Engineer: What is the target, and where does the binder sit?

Analyst: It is RuvC, a bacterial enzyme that cuts Holliday junctions in DNA. The site is an exposed strand edge, flanked by a helix and a loop. All structures and binding effects here are computed, not measured.

Engineer: The target sequence is: MIILGIDPGTATTGFAVLEKEGKRVTILEYGVITTRAGVDFSDRLVQIGTDLSEIIDTYRPTICGMERLFFLRNVTNGIDVAQAKGVMIYILATRGIPLIEYTPLQVKAGIAGNGFAKKPQVQKALKMLLGLTEIPKPDDAADALAIAYLTSLKIK

Our starting minibinder, 67 residues long, is: QSVDDATAREVRSGGVIQFVIELPSGRLVYQIAFIPTDASPEEIERHRREALREWQRQQRRRRRRRQ

In silico complex, binder last:
Amino acid sequence: MIILGIDPGTATTGFAVLEKEGKRVTILEYGVITTRAGVDFSDRLVQIGTDLSEIIDTYRPTICGMERLFFLRNVTNGIDVAQAKGVMIYILATRGIPLIEYTPLQVKAGIAGNGFAKKPQVQKALKMLLGLTEIPKPDDAADALAIAYLTSLKIK
Amino acid sequence: QSVDDATAREVRSGGVIQFVIELPSGRLVYQIAFIPTDASPEEIERHRREALREWQRQQRRRRRRRQ
Repeated sequence: MIILGIDPGTATTGFAVLEKEGKRVTILEYGVITTRAGVDFSDRLVQIGTDLSEIIDTYRPTICGMERLFFLRNVTNGIDVAQAKGVMIYILATRGIPLIEYTPLQVKAGIAGNGFAKKPQVQKALKMLLGLTEIPKPDDAADALAIAYLTSLKIK
Repeated sequence: QSVDDATAREVRSGGVIQFVIELPSGRLVYQIAFIPTDASPEEIERHRREALREWQRQQRRRRRRRQ
């Protein structure tokens, strides 16, 4: 079973692809989709959608996890991310891929066992859960790994 | 052939080297293997080439399965 995790953004979108076989979870691919800030916004959305479609067509995930957006201070950047997320949701829906969304508190609780865990604690727990020798970097890609891993725990 | 045009580069942080595969689109794929920063230039280059080749082999295999 193949799980996709997404940490939405415009300049960078984190992604992770995990394979689950019984209780064993392995990383097939993880990283970031990038766009340039000087490029027209619609072209940035096309790039995000094209890269995501290629990942999905390569790995054929059966389920996707994604971080739910919270906008406390920067509404303008939040609107751009929401639009990018809309493209991603459209792509998932047209391919029949179920989506689970998580709050940051849910990710922290699910990975570190503590909804108030700090980012280093979450990253250390993720390293142990995935059997890695180093904490995964960059943060956006690590966040996508955490989301994908949490999603893998919710399926049989 | 975006798989054939991908490149690999090193990223140095915290006493270790991680390899990153960059696609023409700008997508970055991070490798889970890490090498100490005091590894020889020859070892670094060998691991960089192996990371790229292994990733490309897996991509080609998966794309053939889907066709």

With that as the baseline, what does Q58E+R66Q do?

Analyst: Binder Q58 only grazes target L28, while binder R66 lies against the like-charged target R60. Predicted affinity is essentially unchanged, so the baseline stays. Q66 hydrogen-bonds to the backbone of target D57 and T58, and E58 makes no lasting contact. The new bonds bring no evident net gain.

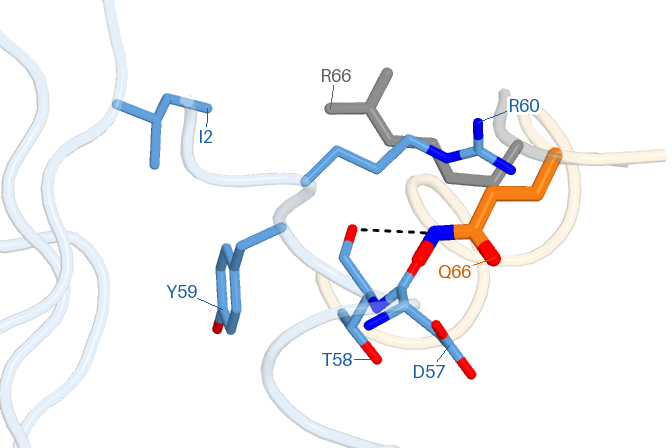
R66Q near target D57, T58 and R60, with the old side chain gray, the new one orange and target residues blue. Dashes in these pictures mark polar contacts in a single prediction; a bond that most other predictions lack is treated as absent in the text.

Engineer: What about Y30W+R66D?

Analyst: Binder Y30 pairs backbones with target Y30 and rests against target G31 and P138, while binder R66 faces target R60. The variant ranks far worse, with no reliable placement on the target. Aspartate should suit a neighboring arginine, so I suspect the bulky tryptophan, though neither mutation is isolated.

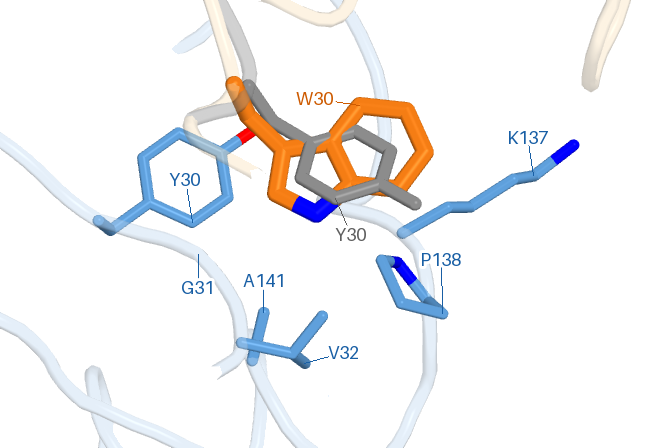
Y30W overlaid on the baseline pose, near target Y30, G31 and P138.

Engineer: And S2Y+Q18V?

Analyst: Binder S2 hydrogen-bonds to target E54, and binder Q18 to target Y30. This pair is predicted to diminish binding sharply, and the complex becomes uncertain. Valine cannot make glutamine's hydrogen bond, and tyrosine is much larger than serine, so either could be responsible.

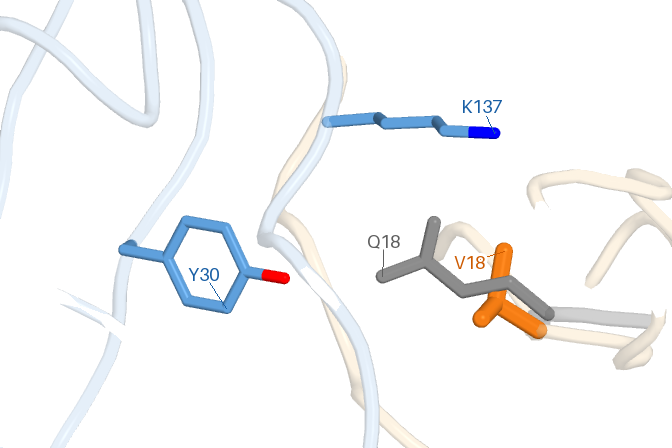
Q18V overlaid on the baseline pose, near target Y30 and K137.

Engineer: How does S25V+F34H fare?

Analyst: Binder S25, in a loop, hydrogen-bonds to target D51, and binder F34 leans on target E134. Predicted affinity decreases greatly, and no dependable binding mode emerges. A branched, nonpolar valine may fit that loop poorly, but this variant cannot separate it from the histidine.

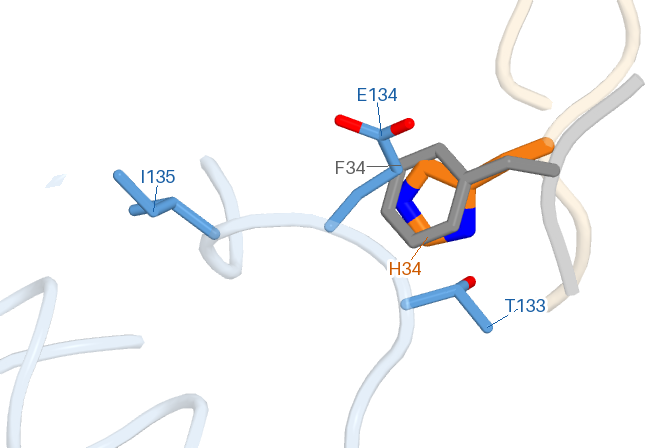
F34H beside target T133, E134 and I135.

Engineer: What happens with L28R+V29L?

Analyst: Both lie in the binder strand that joins the target's sheet. Binder L28 pairs backbones with target V32 and touches it and target T34, while binder V29 contacts target E29. The variant ranks much worse and has no convincing docked position. Larger side chains may crowd the paired strands.

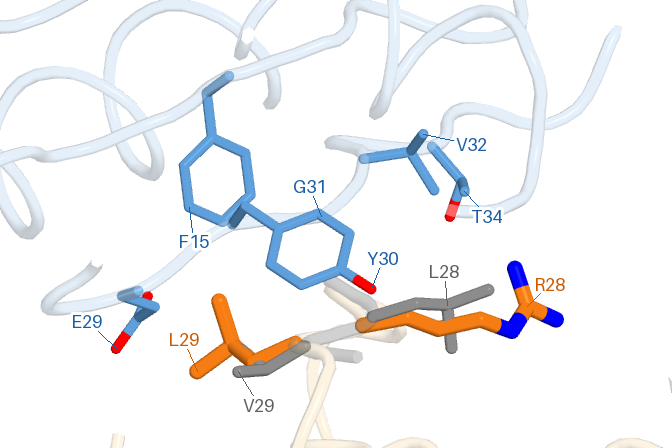
L28R and V29L overlaid on the baseline pose, near target E29, V32 and T34.

Engineer: What about L28A+F34L?

Analyst: Binder L28 covers target V32 and T34, and binder F34 meets target E134. Here predicted affinity decreases steeply. A28 keeps the backbone pairing but loses the side-chain packing, while L34 still reaches target E134. Binder I32 also trades target Y30 and L132 for I27. Backbone pairing may need more side-chain support than alanine gives.

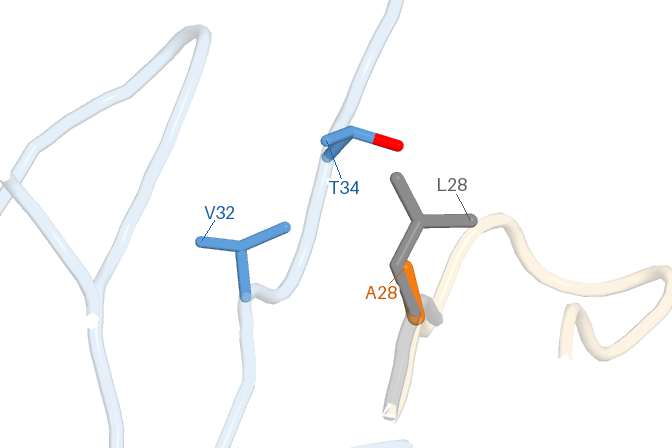
L28A beside target V32 and T34.

Engineer: And R27I+F34E+Q59H?

Analyst: Binder R27 lies across target F15 and I55 and forms a salt bridge with target E29. Binder F34 touches target E134, and binder Q59 hydrogen-bonds to target E29 and Y59. The combination ranks far worse, leaving the binder's position unresolved. Isoleucine cannot form the salt bridge, and E34 would put an acid beside an acid; both plausibly hurt.

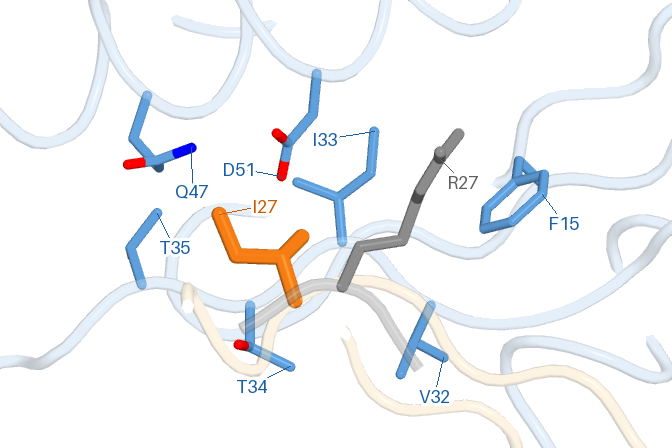
R27I overlaid on the baseline pose, near target F15, I33 and D51.

Engineer: What does V29A+R66N do?

Analyst: Binder V29 sits against target E29, and binder R66 against target R60. The change is predicted to diminish binding substantially. N66 makes hydrogen bonds with target T58 and R60, and A29 still touches target E29, but binder W55 loses its hydrogen bond to that glutamate. Valine may help support the strand and its neighbors.

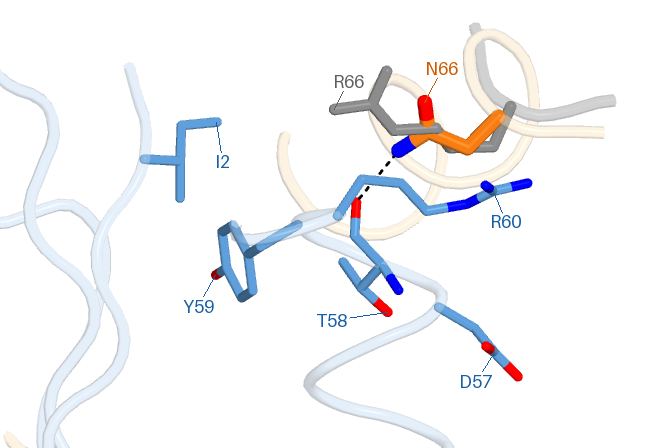
R66N near target T58, Y59 and R60.

Engineer: How about F34H+R66N?

Analyst: Again, binder F34 contacts target E134 and binder R66 adjoins target R60. This variant ranks better and becomes the baseline. H34 keeps its contact, while N66 replaces the like-charge pairing with hydrogen bonds to the target T58 backbone and R60. Both polar residues plausibly suit their charged neighbors. Each also appeared in a losing variant, which shifts suspicion there to S25V and V29A.

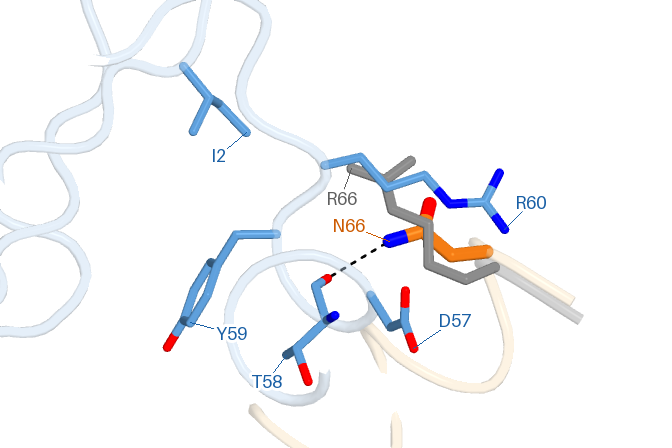
R66N alongside target D57, T58 and R60.

Engineer: From there, what does Q31R+W55H do?

Analyst: Binder Q31 just brushes target Y30, and binder W55 hydrogen-bonds to target E29. Predicted affinity decreases sharply, with no trustworthy arrangement of the complex. The smaller histidine may fall short of the glutamate, although the added arginine could also be at fault.

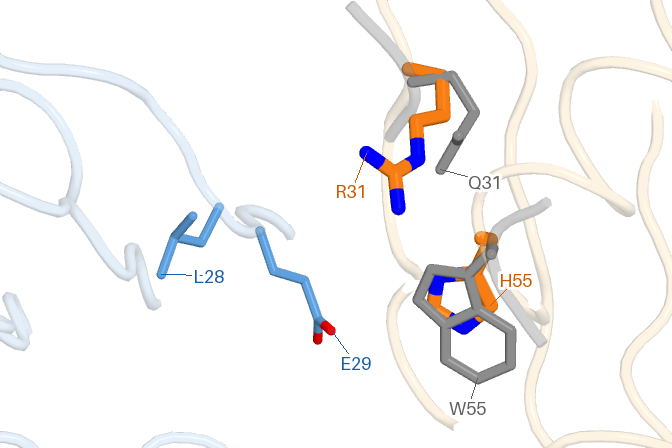
W55H and Q31R, with target L28 and E29.

Engineer: And S25D+Y30N?

Analyst: Binder S25 bonds to target D51, and the ring of binder Y30 nestles among target Y30, G31 and P138. The pair ranks far worse, and its placement is unreliable. Aspartate would likely repel target D51, while asparagine gives up the aromatic surface.

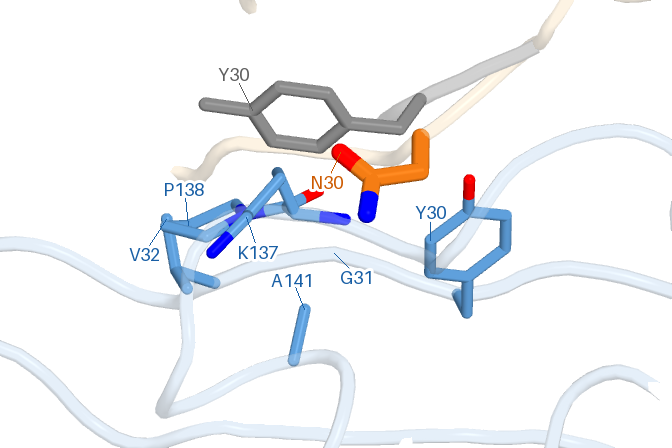
Y30N overlaid on the baseline pose, near target Y30, G31 and P138.

Engineer: What about S25G+R49Q+R62F?

Analyst: Binder S25 hydrogen-bonds to target D51, binder R49 has no regular target partner, and binder R62 lies along target T58 and Y59. Together these mutations are predicted to boost binding, and all are carried forward. F62 extends the contact to target I2 and L28, a largely nonpolar patch that should suit a ring. G25 gives up the serine's bond, but binder G26 now pairs backbones with target T34, perhaps because the loop bends more freely. Q49 stays clear of the target. No single mutation can take the credit.

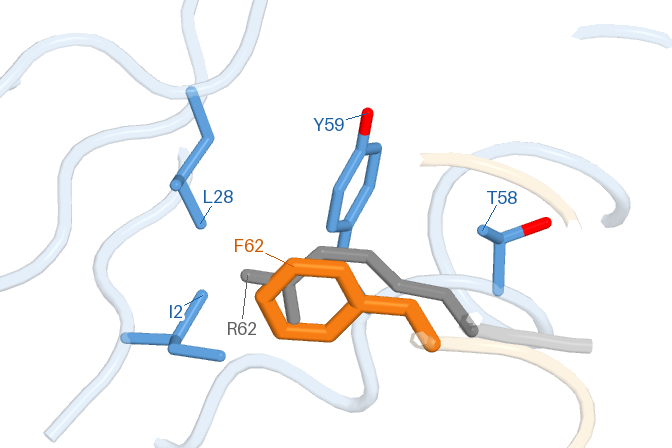
R62F among target I2, L28, T58 and Y59.

Engineer: How does V16L+L28Q compare?

Analyst: Binder V16 now hardly reaches target E134, and binder L28 pairs with and rests on target V32. Predicted affinity increases, making this the baseline. The longer L16 restores contact with target E134, Q28 keeps both the pairing and the packing, and binder Y30 shifts from target G31 toward K137. Leucine's reach may explain the gain. Glutamine may fit by being near leucine in size, unlike alanine or arginine.

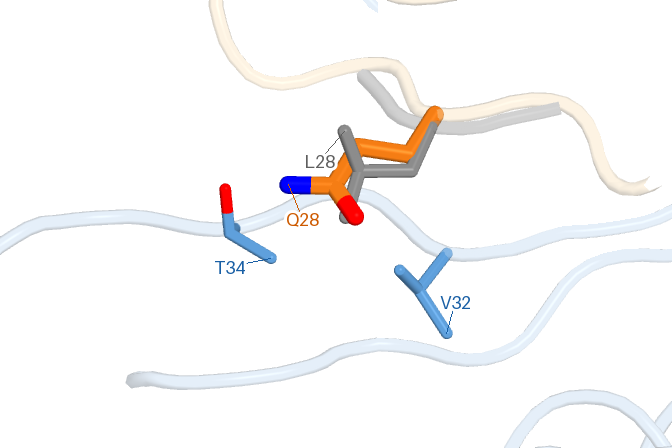
L28Q beside target V32 and T34.

Engineer: What happens with Q18N+R27A?

Analyst: Binder Q18 hydrogen-bonds to target Y30. Binder R27 spans target F15, I55 and E29, and its backbone now bonds to target D51. The variant ranks much worse, without a credible docked structure. Alanine removes both the arginine's charge and its long stem, and asparagine may be too short to reach the tyrosine.

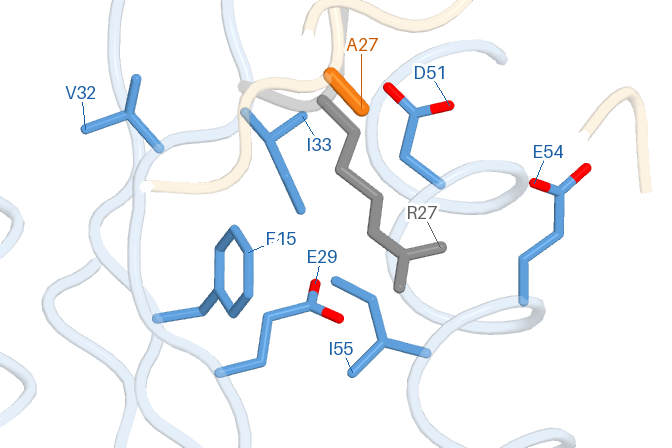
R27A overlaid on the baseline pose, near target F15, E29 and I55.

Engineer: And Q59V+F62L?

Analyst: Binder Q59 hydrogen-bonds to target E29 and Y59, while binder F62 covers target L28, T58 and Y59. The pair is predicted to diminish binding. V59 merely touches target T58, L62 retains only target Y59, and binder N66 loses its bond to that tyrosine's backbone. Lost hydrogen bonds and thinner packing probably both contribute.

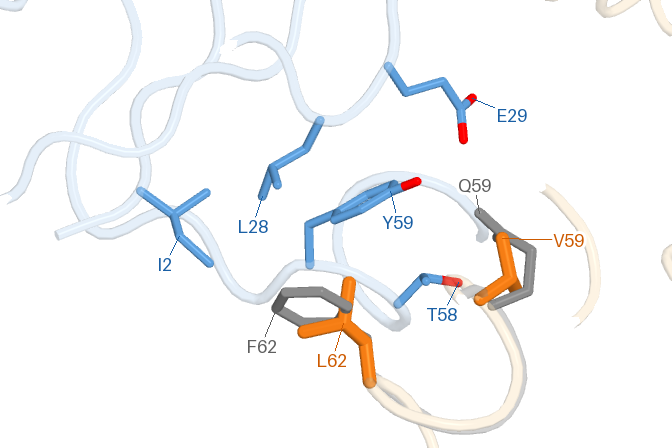
F62L and Q59V near target L28, E29, T58 and Y59.

Engineer: What does R27K+Y30D do?

Analyst: Binder R27 forms the salt bridge to target E29, and binder Y30 lies against target Y30, K137 and P138. Predicted affinity decreases heavily, and the binding mode is left in doubt. Lysine keeps the positive charge, so replacing the ring with a small acid looks the likelier cause.

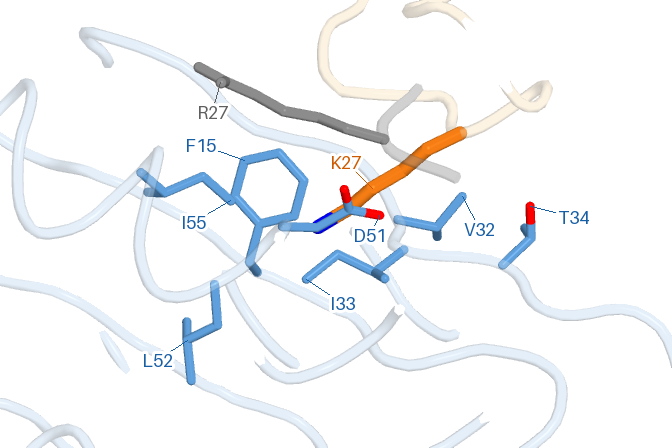
R27K overlaid on the baseline pose, near target F15, D51 and I55.

Engineer: How about G25D+Y30F?

Analyst: Binder G25 sits lightly by target Q47 and D51, and binder Y30 has those same ring contacts. This ranks far worse. D25 lands near the acidic target D51 and E54, and binder G26 and R27 lose their backbone bonds to target D51. F30 keeps the strand pairing but exchanges target K137 for G31. Charge repulsion is the most plausible explanation.

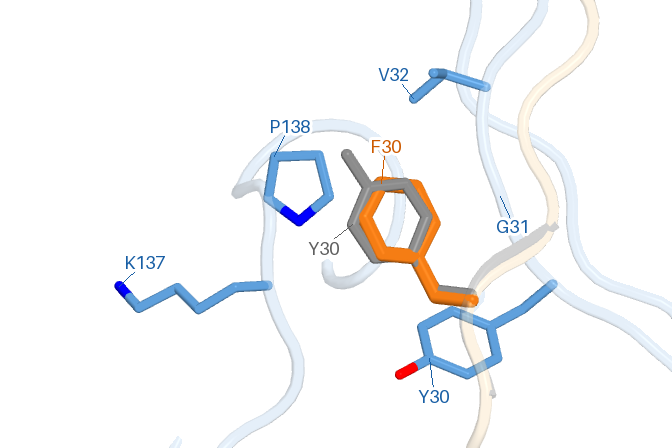
Y30F near target Y30, G31, K137 and P138.

Engineer: And R27K+Y30F?

Analyst: Binder R27 engages target F15, I55, E29 and D51, while binder Y30 engages target Y30, K137 and P138. The variant ranks worse, though less severely. K27 keeps the salt bridge and packing, but the loop's backbone bonds to target D51 disappear, and F30 again misses target K137. Since only position 30 differs from R27K+Y30D, the predictions prefer a ring to aspartate there.

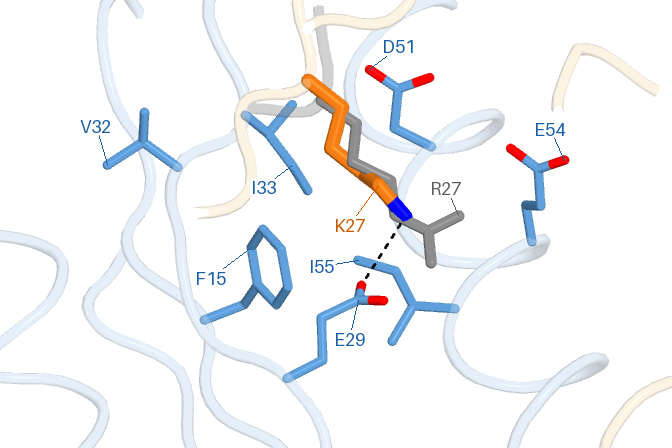
R27K among target F15, E29, D51 and I55.

Engineer: What about R48K+R61F?

Analyst: Both arginines are in the binder's helix, and neither has a persistent target contact. Predicted affinity holds about level, so the baseline is kept. K48 and F61 also stay off the target, which probably explains the indifference.

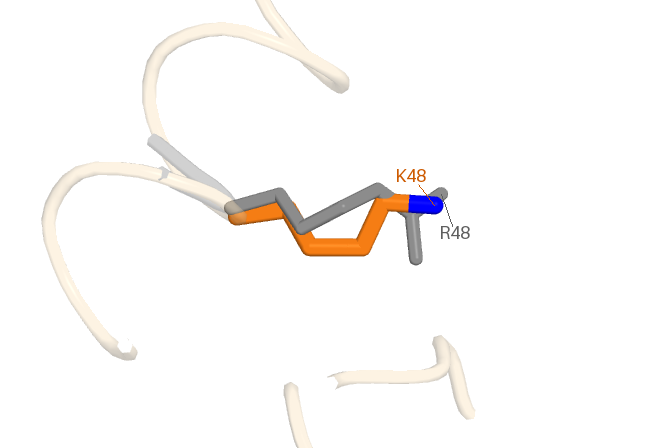
R48K, with no target residue close enough to be drawn.

Engineer: Which design is best overall?

Analyst: The one carrying V16L+S25G+L28Q+F34H+R49Q+R62F+R66N. It ranks far better than the start, and its interface is predicted with confidence.

Its sequence is: QSVDDATAREVRSGGLIQFVIELPGGRQVYQIAHIPTDASPEEIERHRQEALREWQRQQRRFRRRNQ

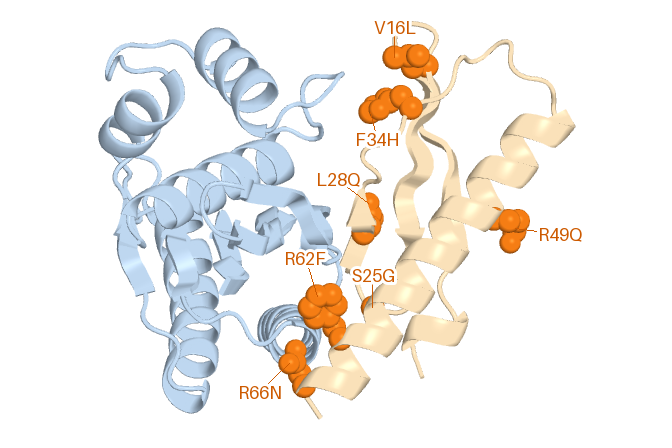
The final complex, with the target pale blue, the binder pale orange and the side chains that differ from the start as orange spheres.

Engineer: So what does this target want from a binder?

Analyst: The predictions favor a strand that extends the target's sheet, with binder G26, Q28 and Y30 pairing with target T34, V32 and Y30. Along it, they favor arginine at binder position 27, reaching over target F15 and I55 to E29, a medium-sized side chain at 28, valine at 29 and tyrosine at 30. The preceding loop does best with glycine at 25.

Around that strand, they favor keeping hydrogen bonds from binder W55 and Q59 to target E29, and from binder Q18 to target Y30. Phenylalanine at binder position 62 suits the patch around target L28 and Y59, and neutral asparagine at 66 suits the surroundings of target R60. Binder L16 and H34 meet target E134.

They disfavor acids near target D51 and E54, valine at binder position 25, alanine at 27, 28 or 29, and loss of the ring at 30. Every variant changes several residues, so these single-position preferences remain inferences from predicted binding.